Student: The target is a nuclease A inhibitor-like protein from Coemansia.

Target sequence: MDYFEALKTSQEQSPPPAAHSPLPLPAMHNVEETINYIKHTCSDLYFTSDSDEPVQIYQLSNPGLQALEASISKLSLPSAHDFAVFVAGEADNMEDFVAEKKPVAGFFERLCNQQVTEQQKQLAESLKRAFDVLTEEPGTDSACYRIGVLPNIEVYVVMLIDGQVVGIKTVSVET

Starting minibinder, 67 residues: SPSPFTAEELKEMNRILAAAARRVKRKQREAKGDPEAQEELSELLDEVQVALWAVYIERKAVEEAEQ

Predicted complex (target, then binder):
Amino acid sequence: MDYFEALKTSQEQSPPPAAHSPLPLPAMHNVEETINYIKHTCSDLYFTSDSDEPVQIYQLSNPGLQALEASISKLSLPSAHDFAVFVAGEADNMEDFVAEKKPVAGFFERLCNQQVTEQQKQLAESLKRAFDVLTEEPGTDSACYRIGVLPNIEVYVVMLIDGQVVGIKTVSVET
Amino acid sequence: SPSPFTAEELKEMNRILAAAARRVKRKQREAKGDPEAQEELSELLDEVQVALWAVYIERKAVEEAEQ
């Protein structure tokens, strides 16, 4: 095989990035960059239900426990019940109490489709992409939790990265 | 041992901290219309939730070590 024939069969590669690519993704091993990315992308985002509610950064971290977190081989996000205890202190005691744990895909599909401006839609899609890419690695996880008493359901859309919970919080008003 | 506490002790700590979270949330509702109190209670709730997460992590470490 001659050199030019080998070169022609050696494909390039990845397609070029789109002309209007989303915001750059954070480094996989830098939670601070992930937090800053999420703060930027959600600063102008609203979640629309029976009310328009802001999308806000949500984080749980304890730097003093990083070594312990690293020792756990199968760390995953809690059940809906356990997460409800985190954020509400009590689960299942009220008739209209909701505690659900769902994949994040449904939330992002709705968030992206409901944005008004192209810039807001791009921000929502960038946030979704960050979740998709950052949770492809082993030892990560993601979930959408719906916790609270109707009609005001708190919505937590989070990743587990390096033993830390990072993501967003909003409210779904469901009358 | 990955924790100075047993799994049973960690469950008890979780119940205590969860009760604290409920009390803080109740105080937030009672302080409606007081922005300074709301901010202080929000900071306290964040601390309680971080503590609950720490207890969860220690519980997972103890459970894994018991396998």
């Amino acid at each position: 095989m001659d050199y030019f024939e080998a070169l022609k069969t050696s494909q390039e590669q990845s397609p070029p990035p789109a002309a209007h690519s989303p915001l750059p993704l954070p480094a996989m091993h830098n939670v601070e960059e992930t937090i800053n990315y999420i703060k930027h992308t959600c600063s102008d985002l609203y979640f629309t239900s029976d009310s328009d509610e802001p999308v806000q950064i949500y984080q749980l971290s304890n730097p003093g426990l990083q070594a312990l977190e690293a020792s756990i081989s199968k760390l995953s996000l809690p059940s809906a019940h356990d997460f409800a205890v985190f954020v509400a202190g009590e689960a299942d005691n009220m008739e209209d109490f909701v505690a659900e744990k769902k994949p994040v895909a449904g939330f992002f599909e709705r968030l992206c489709n409901q944005q008004v401006t192209e810039q807001q839609k791009q921000l929502a899609e960038s946030l979704k992409r960050a979740f998709d890419v950052l949770t492809e690695e082993p030892g990560t996880d993601s979930a959408c939790y719906r916790i609270g008493v109707l009609p005001n359901i708190e919505v937590y859309v989070v990743m587990l990265i390096d033993g830390q919970v990072v993501g967003i919080k909003t409210v779904s008003v469901e009358t | 041992s990955p924790s100075p506490f047993t799994a049973e002790e960690l469950k008890e700590m979780n119940r205590i901290l969860a009760a604290a979270a409920r009390r803080v949330k109740r105080k937030q509702r009672e302080a409606k219309g007081d922005p300074e109190a709301q901010e202080e209670l929000s900071e306290l709730l964040d601390e309680v939730q971080v503590a609950l997460w720490a207890v969860y992590i220690e519980r997972k470490a103890v459970e894994e070590a018991e396998q």

What is the site like?

Tutor: The target offers a hydrophobic surface including L60, L68, L75, P78 and F86, bordered by exposed backbone and the acidic D82, E90 and E154. The binder's second helix lays W53, Y56 and I57 on that surface, while its first helix meets the target around G89. All structures and shifts in binding here are computed rather than measured. Each step changes the best binder so far, the current lead.

Student: Should A18Y+E58P bind worse than the starting design?

Tutor: Yes, it is predicted to bind far worse. Binder A18 rests against target G89, and binder E58 against target L68, but the variant has no reliable placement. Tyrosine may crowd the loop and proline may disrupt the second helix; their effects cannot be separated.

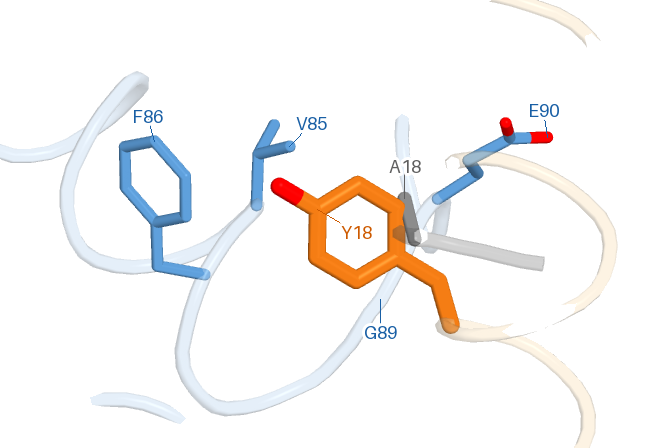
Binder change A18Y near target V85, F86, G89 and E90, with the old side chain gray, the new one orange and target residues blue. Here and below, any dashes link polar atoms that lie close in one sampled model; the discussion ignores those that don't recur across predictions.

Student: Where does Q49E stand relative to the current lead?

Tutor: Far behind, by prediction. Q49, on the binder's second helix, hydrogen-bonds to target Y58, and with glutamate no convincing complex emerges. The shapes are similar, so the likely trouble is the negative charge or the loss of the amide's hydrogen-bond donor.

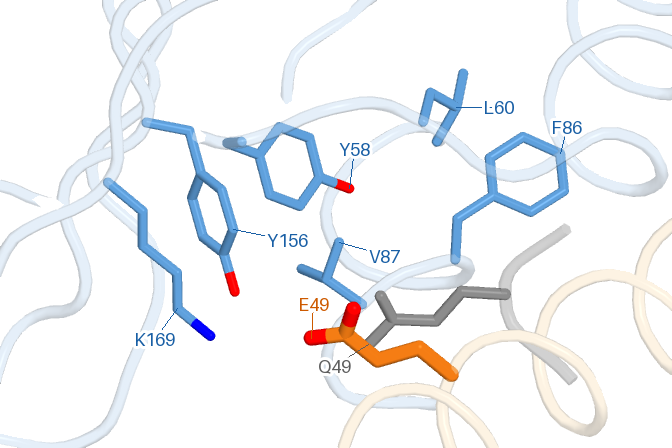
Q49E beside target Y58, F86 and V87.

Student: Does A18L+I57V impair binding?

Tutor: Yes, modelled binding is impaired. Binder L18 touches target V85 instead of G89, and binder V57 keeps target L75 but loses L68 and E69. The binder's K25 salt bridge to target E154 and its Q49 hydrogen bond also go. This step cannot tell us which change is responsible.

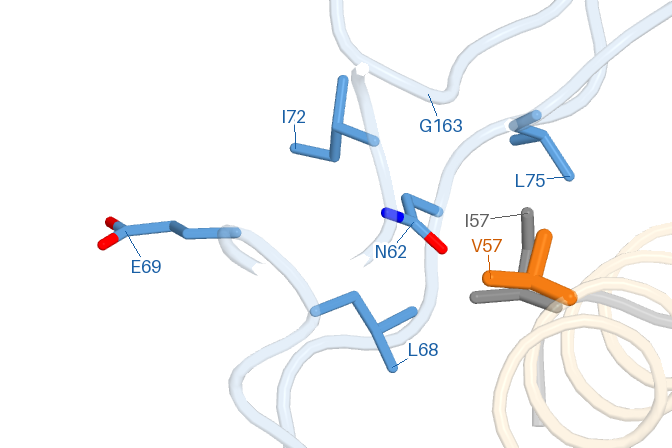
I57V near target L68, E69 and L75.

Student: Is the interaction likely to be reinforced by R23S+Y56L?

Tutor: No, it is predicted to be badly undermined. Binder R23 has no stable contact, whereas Y56 lies against target P78 and F86 and hydrogen-bonds to the S76 backbone. The variant cannot be placed with confidence. Losing the ring is a plausible cause, though serine could also weaken the first helix.

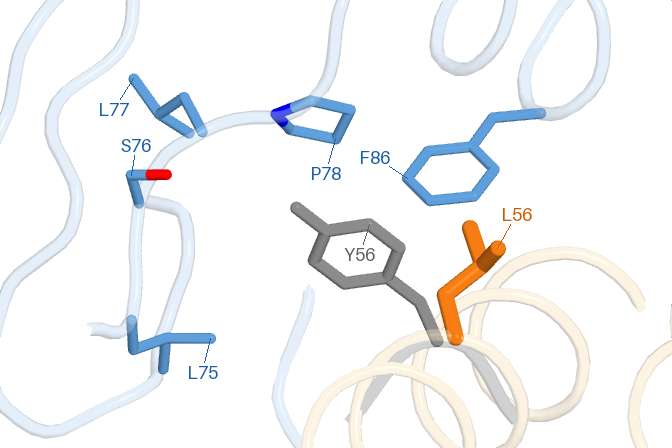
Y56L laid onto the earlier pose, near target S76, P78 and F86.

Student: Would A61I be expected to raise or lower binding?

Tutor: Neither; predicted binding stays about the same. Binder A61, late in the second helix, touches target L68 and I72, yet the larger isoleucine finds no lasting partner here. The starting design remains the current lead.

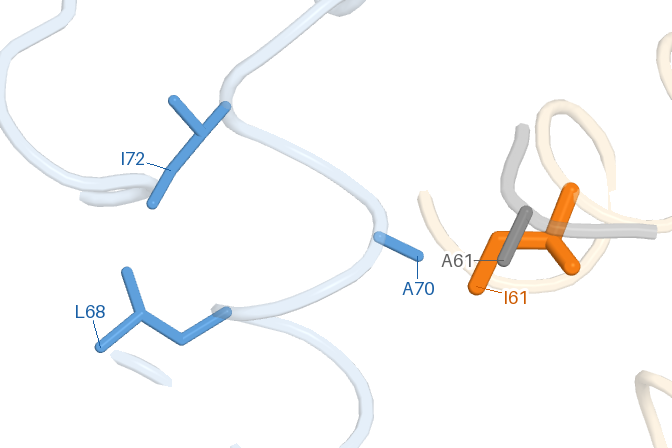
A61I near target L68, A70 and I72.

Student: Should L52S bind worse than the current lead?

Tutor: No, it is expected to bind far better, and it is carried forward. Both side chains sit against target F86, while neighbouring binder W53 gains packing against target G163. The contacts do not explain so large a gain; perhaps the smaller residue lets the second helix settle more comfortably.

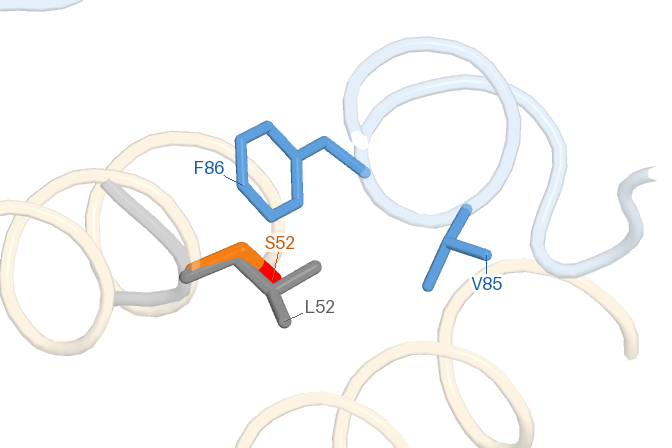
L52S beside target V85 and F86.

Student: Where does A18L+Y56F stand against that new lead?

Tutor: Far behind in predicted binding. In the lead, binder A18 touches target V85 and G89, and binder Y56 touches target P78 and F86. The variant has no dependable bound arrangement, and either the added bulk or the missing hydroxyl could matter.

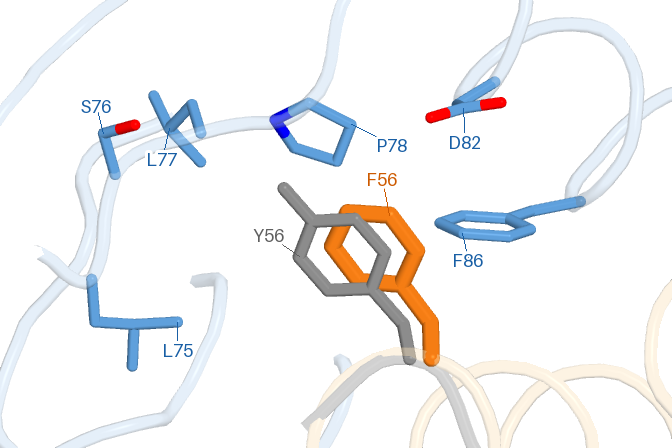
Y56F laid onto the earlier pose, near target P78, D82 and F86.

Student: Does D46F impair binding?

Tutor: No, computed binding is left about intact. D46, on the binder's second helix, has no regular partner, while phenylalanine reaches target Y58 and Q59. That gain may be offset elsewhere: binder Y56 leaves target P78, and binder R59 loses its salt bridge to target D82. The current lead stays.

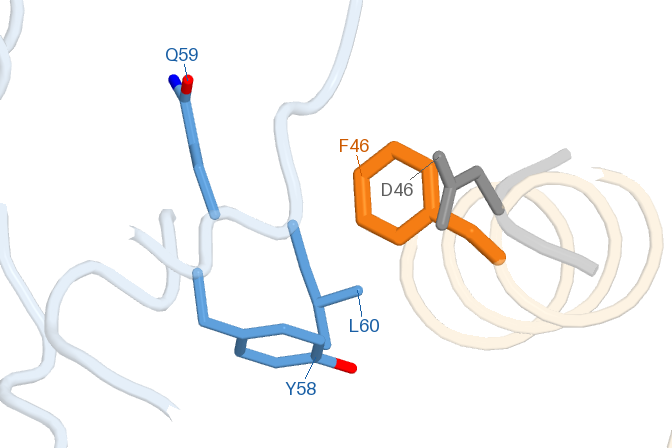
D46F near target Y58, Q59 and L60.

Student: Is the interaction likely to be reinforced by A18H+Y56F?

Tutor: No, it is predicted to stay about as it is, although the binder sits differently. Its H18 keeps target G89, adding a hydrogen bond to that backbone, and trades V85 for A88. Its F56 meets target V85 and E90 instead of P78 and F86. Histidine can apparently be accommodated in another pose. Neither change is kept.

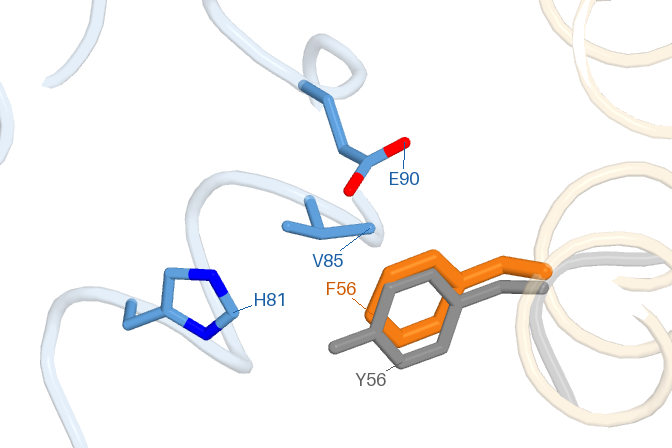
Y56F with the old binder laid onto the new pose, near target H81, V85 and E90.

Student: Would K25R+A61I be expected to raise or lower binding?

Tutor: Raise it, by prediction, and both are carried forward. On the binder's first helix, R25 keeps lysine's contact with target A88 and salt bridge to E154, and adds hydrogen bonds to target Y156 and the V87 backbone, despite approaching the positive K169. Binder I61 holds target L68 and I72 and adds S71. A61I alone was neutral on an earlier lead, but it packs differently here, so neither change gets sole credit.

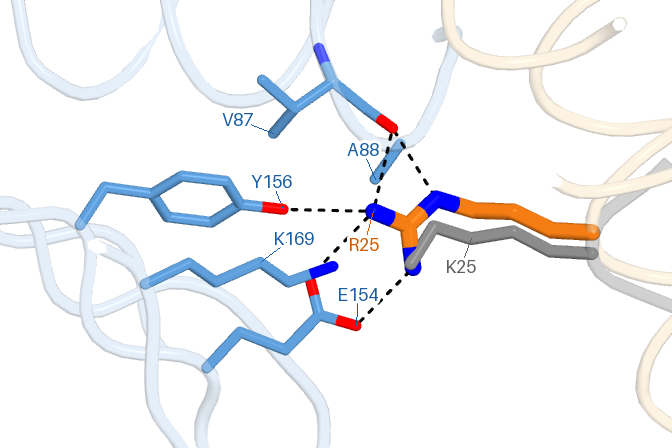
K25R near target V87, A88, E154, Y156 and K169.

Student: Should I57V bind worse than the current lead?

Tutor: No, it is expected to bind about the same, and it is not adopted. Valine retains isoleucine's contacts with target L68 and L75 and adds L65. Either branched hydrophobic residue seems to suit this patch.

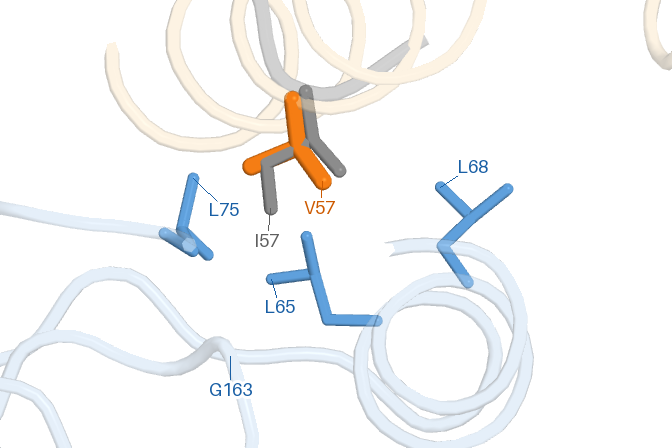
I57V near target L65, L68 and L75.

Student: Where does L45Y+A54L stand?

Tutor: Far behind the current lead in modelled binding. On the binder's second helix, L45 only grazes target V87, and A54 only grazes target L65 and L68. The tyrosine hydrogen-bonds to the target backbone at F86, V87 and A88, and the new leucine presses on L65. However, binder Q49 and E64 lose their backbone hydrogen bonds to target V87 and S73, respectively. The extra bulk may shift the helix off its seat.

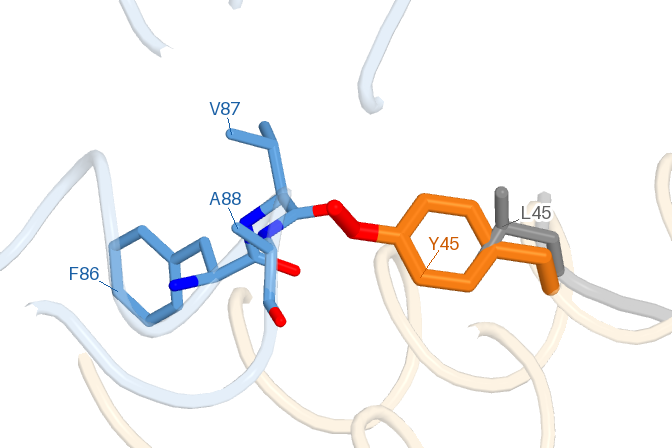
L45Y beside target F86, V87 and A88.

Student: Does Y56E+K60Q impair binding?

Tutor: Yes, predicted binding is severely impaired. Binder Y56 covers target P78 and F86, while binder K60 just brushes target I72; the variant yields no trustworthy complex. Replacing a ring with an acid on a hydrophobic patch near target D82 seems the likelier cause, though it is not isolated.

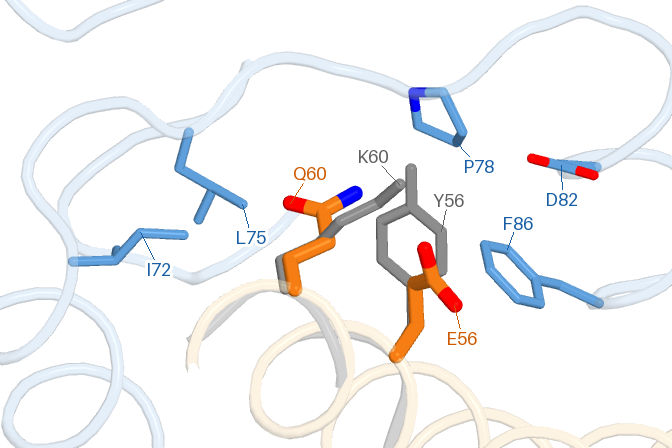
Y56E+K60Q laid onto the earlier pose, near target I72, P78, D82 and F86.

Student: Is the interaction likely to be reinforced by N14I+D46F?

Tutor: Yes, it is predicted to be reinforced, and both are kept. N14, on the binder's first helix, hardly reaches target F86, whereas isoleucine packs against it. Binder F46 meets target Q59, where aspartate had no lasting contact. D46F alone was neutral earlier, which hints that the hydrophobic contact at 14 helps, but the lead has changed since then.

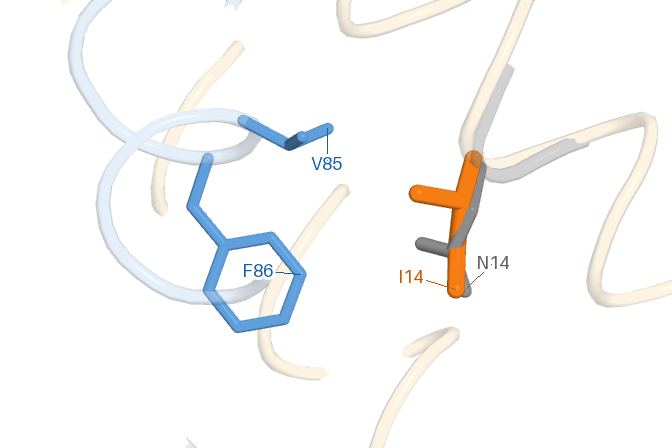
N14I beside target V85 and F86.

Student: Would R59P+I61V be expected to raise or lower binding?

Tutor: Lower it greatly, by prediction. Binder R59 has only a marginal contact with target D82, and proline has none that lasts. Binder V61 keeps target L68 but loses S71 and I72, and binder W53 comes away from target L65 and L75. Proline probably distorts the second helix, and the shorter valine may add to the loss.

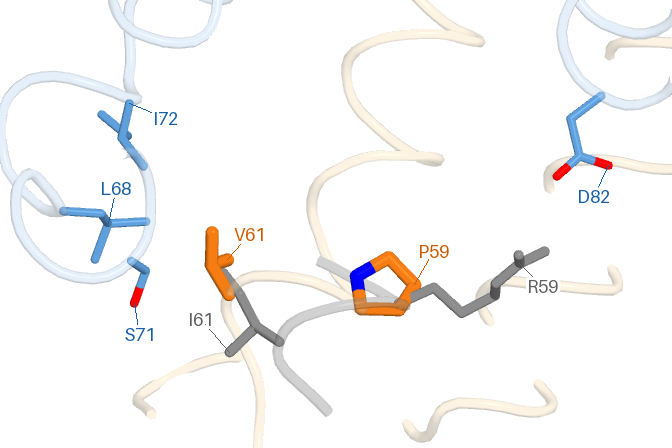
R59P+I61V near target L68, S71, I72 and D82.

Student: Should K60W+I61Q bind worse than the current lead?

Tutor: Yes, computed binding is far worse. Where lysine only skimmed target I72, binder W60 spreads over target S71, I72, K74 and L75. But binder Q61 gives up isoleucine's packing and merely brushes target E69, and binder W53 again loses target L65 and L75. Glutamine may be too polar here, or the new tryptophan may displace the helix.

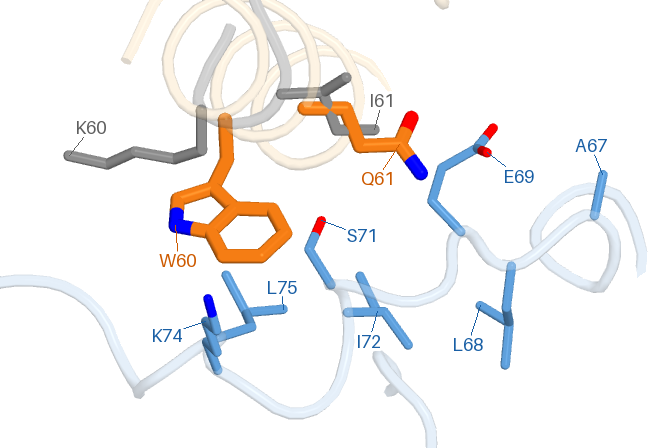
K60W+I61Q near target L68, E69, S71, I72, K74 and L75.

Student: Where does A18L stand on its own?

Tutor: Far behind the current lead in predicted binding. Alanine fits against target G89, while leucine leaves the binder without a credible placement. Since this is a single change, leucine is responsible, probably because it is too bulky for that loop in this pose.

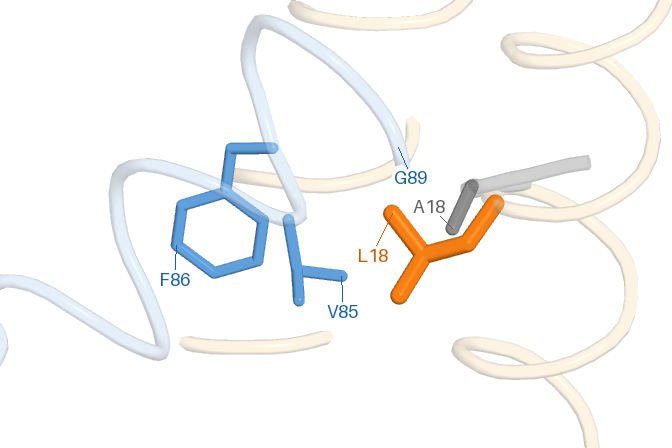
A18L near target V85, F86 and G89.

Student: Which design is best overall?

Tutor: The one carrying N14I+K25R+D46F+L52S+A61I. It is predicted to bind far better than the start, and its interface is modelled with confidence.

Final sequence: SPSPFTAEELKEMIRILAAAARRVRRKQREAKGDPEAQEELSELLFEVQVASWAVYIERKIVEEAEQ

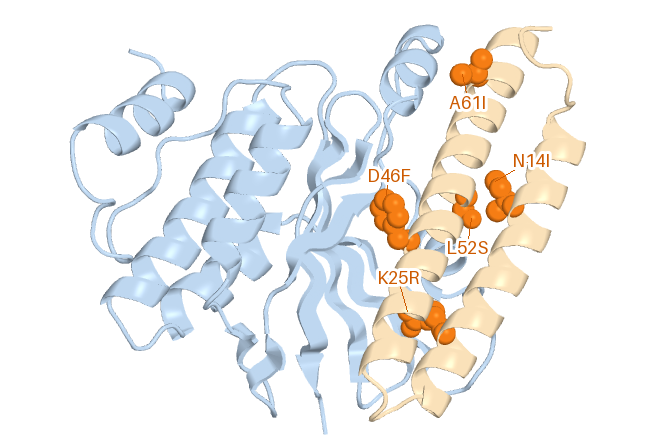
The final complex, with the target pale blue, the binder pale orange and the side chains that differ from the start as orange spheres.

Student: So what does this target want from a binder?

Tutor: The predictions favor a hydrophobic core on an unbroken second helix. Binder W53, never varied, sits among target L60, L65, L75, P78, F86, L160 and V165. Beside it, the binder does best with tyrosine at 56, isoleucine or valine at 57, and isoleucine at 61. Serine in place of leucine at 52, facing target F86, is the clearest single gain.

Around that core, they favor neutral binder Q49 bonding to target Y58, positive binder R25 facing target E154, and small binder A18 against target G89. Binder R22 and E64 hydrogen-bond to target G89 and S73, respectively, and the binder's hydrophobic I14 and F46 help as a pair.

They disfavor leucine at binder position 18 and glutamate at 49. Less certainly, since these came in pairs, they also disfavor proline in the second helix, losing the ring at 56, glutamine at 61, and extra bulk at 45, 54 or 60, even when that bulk makes new contacts.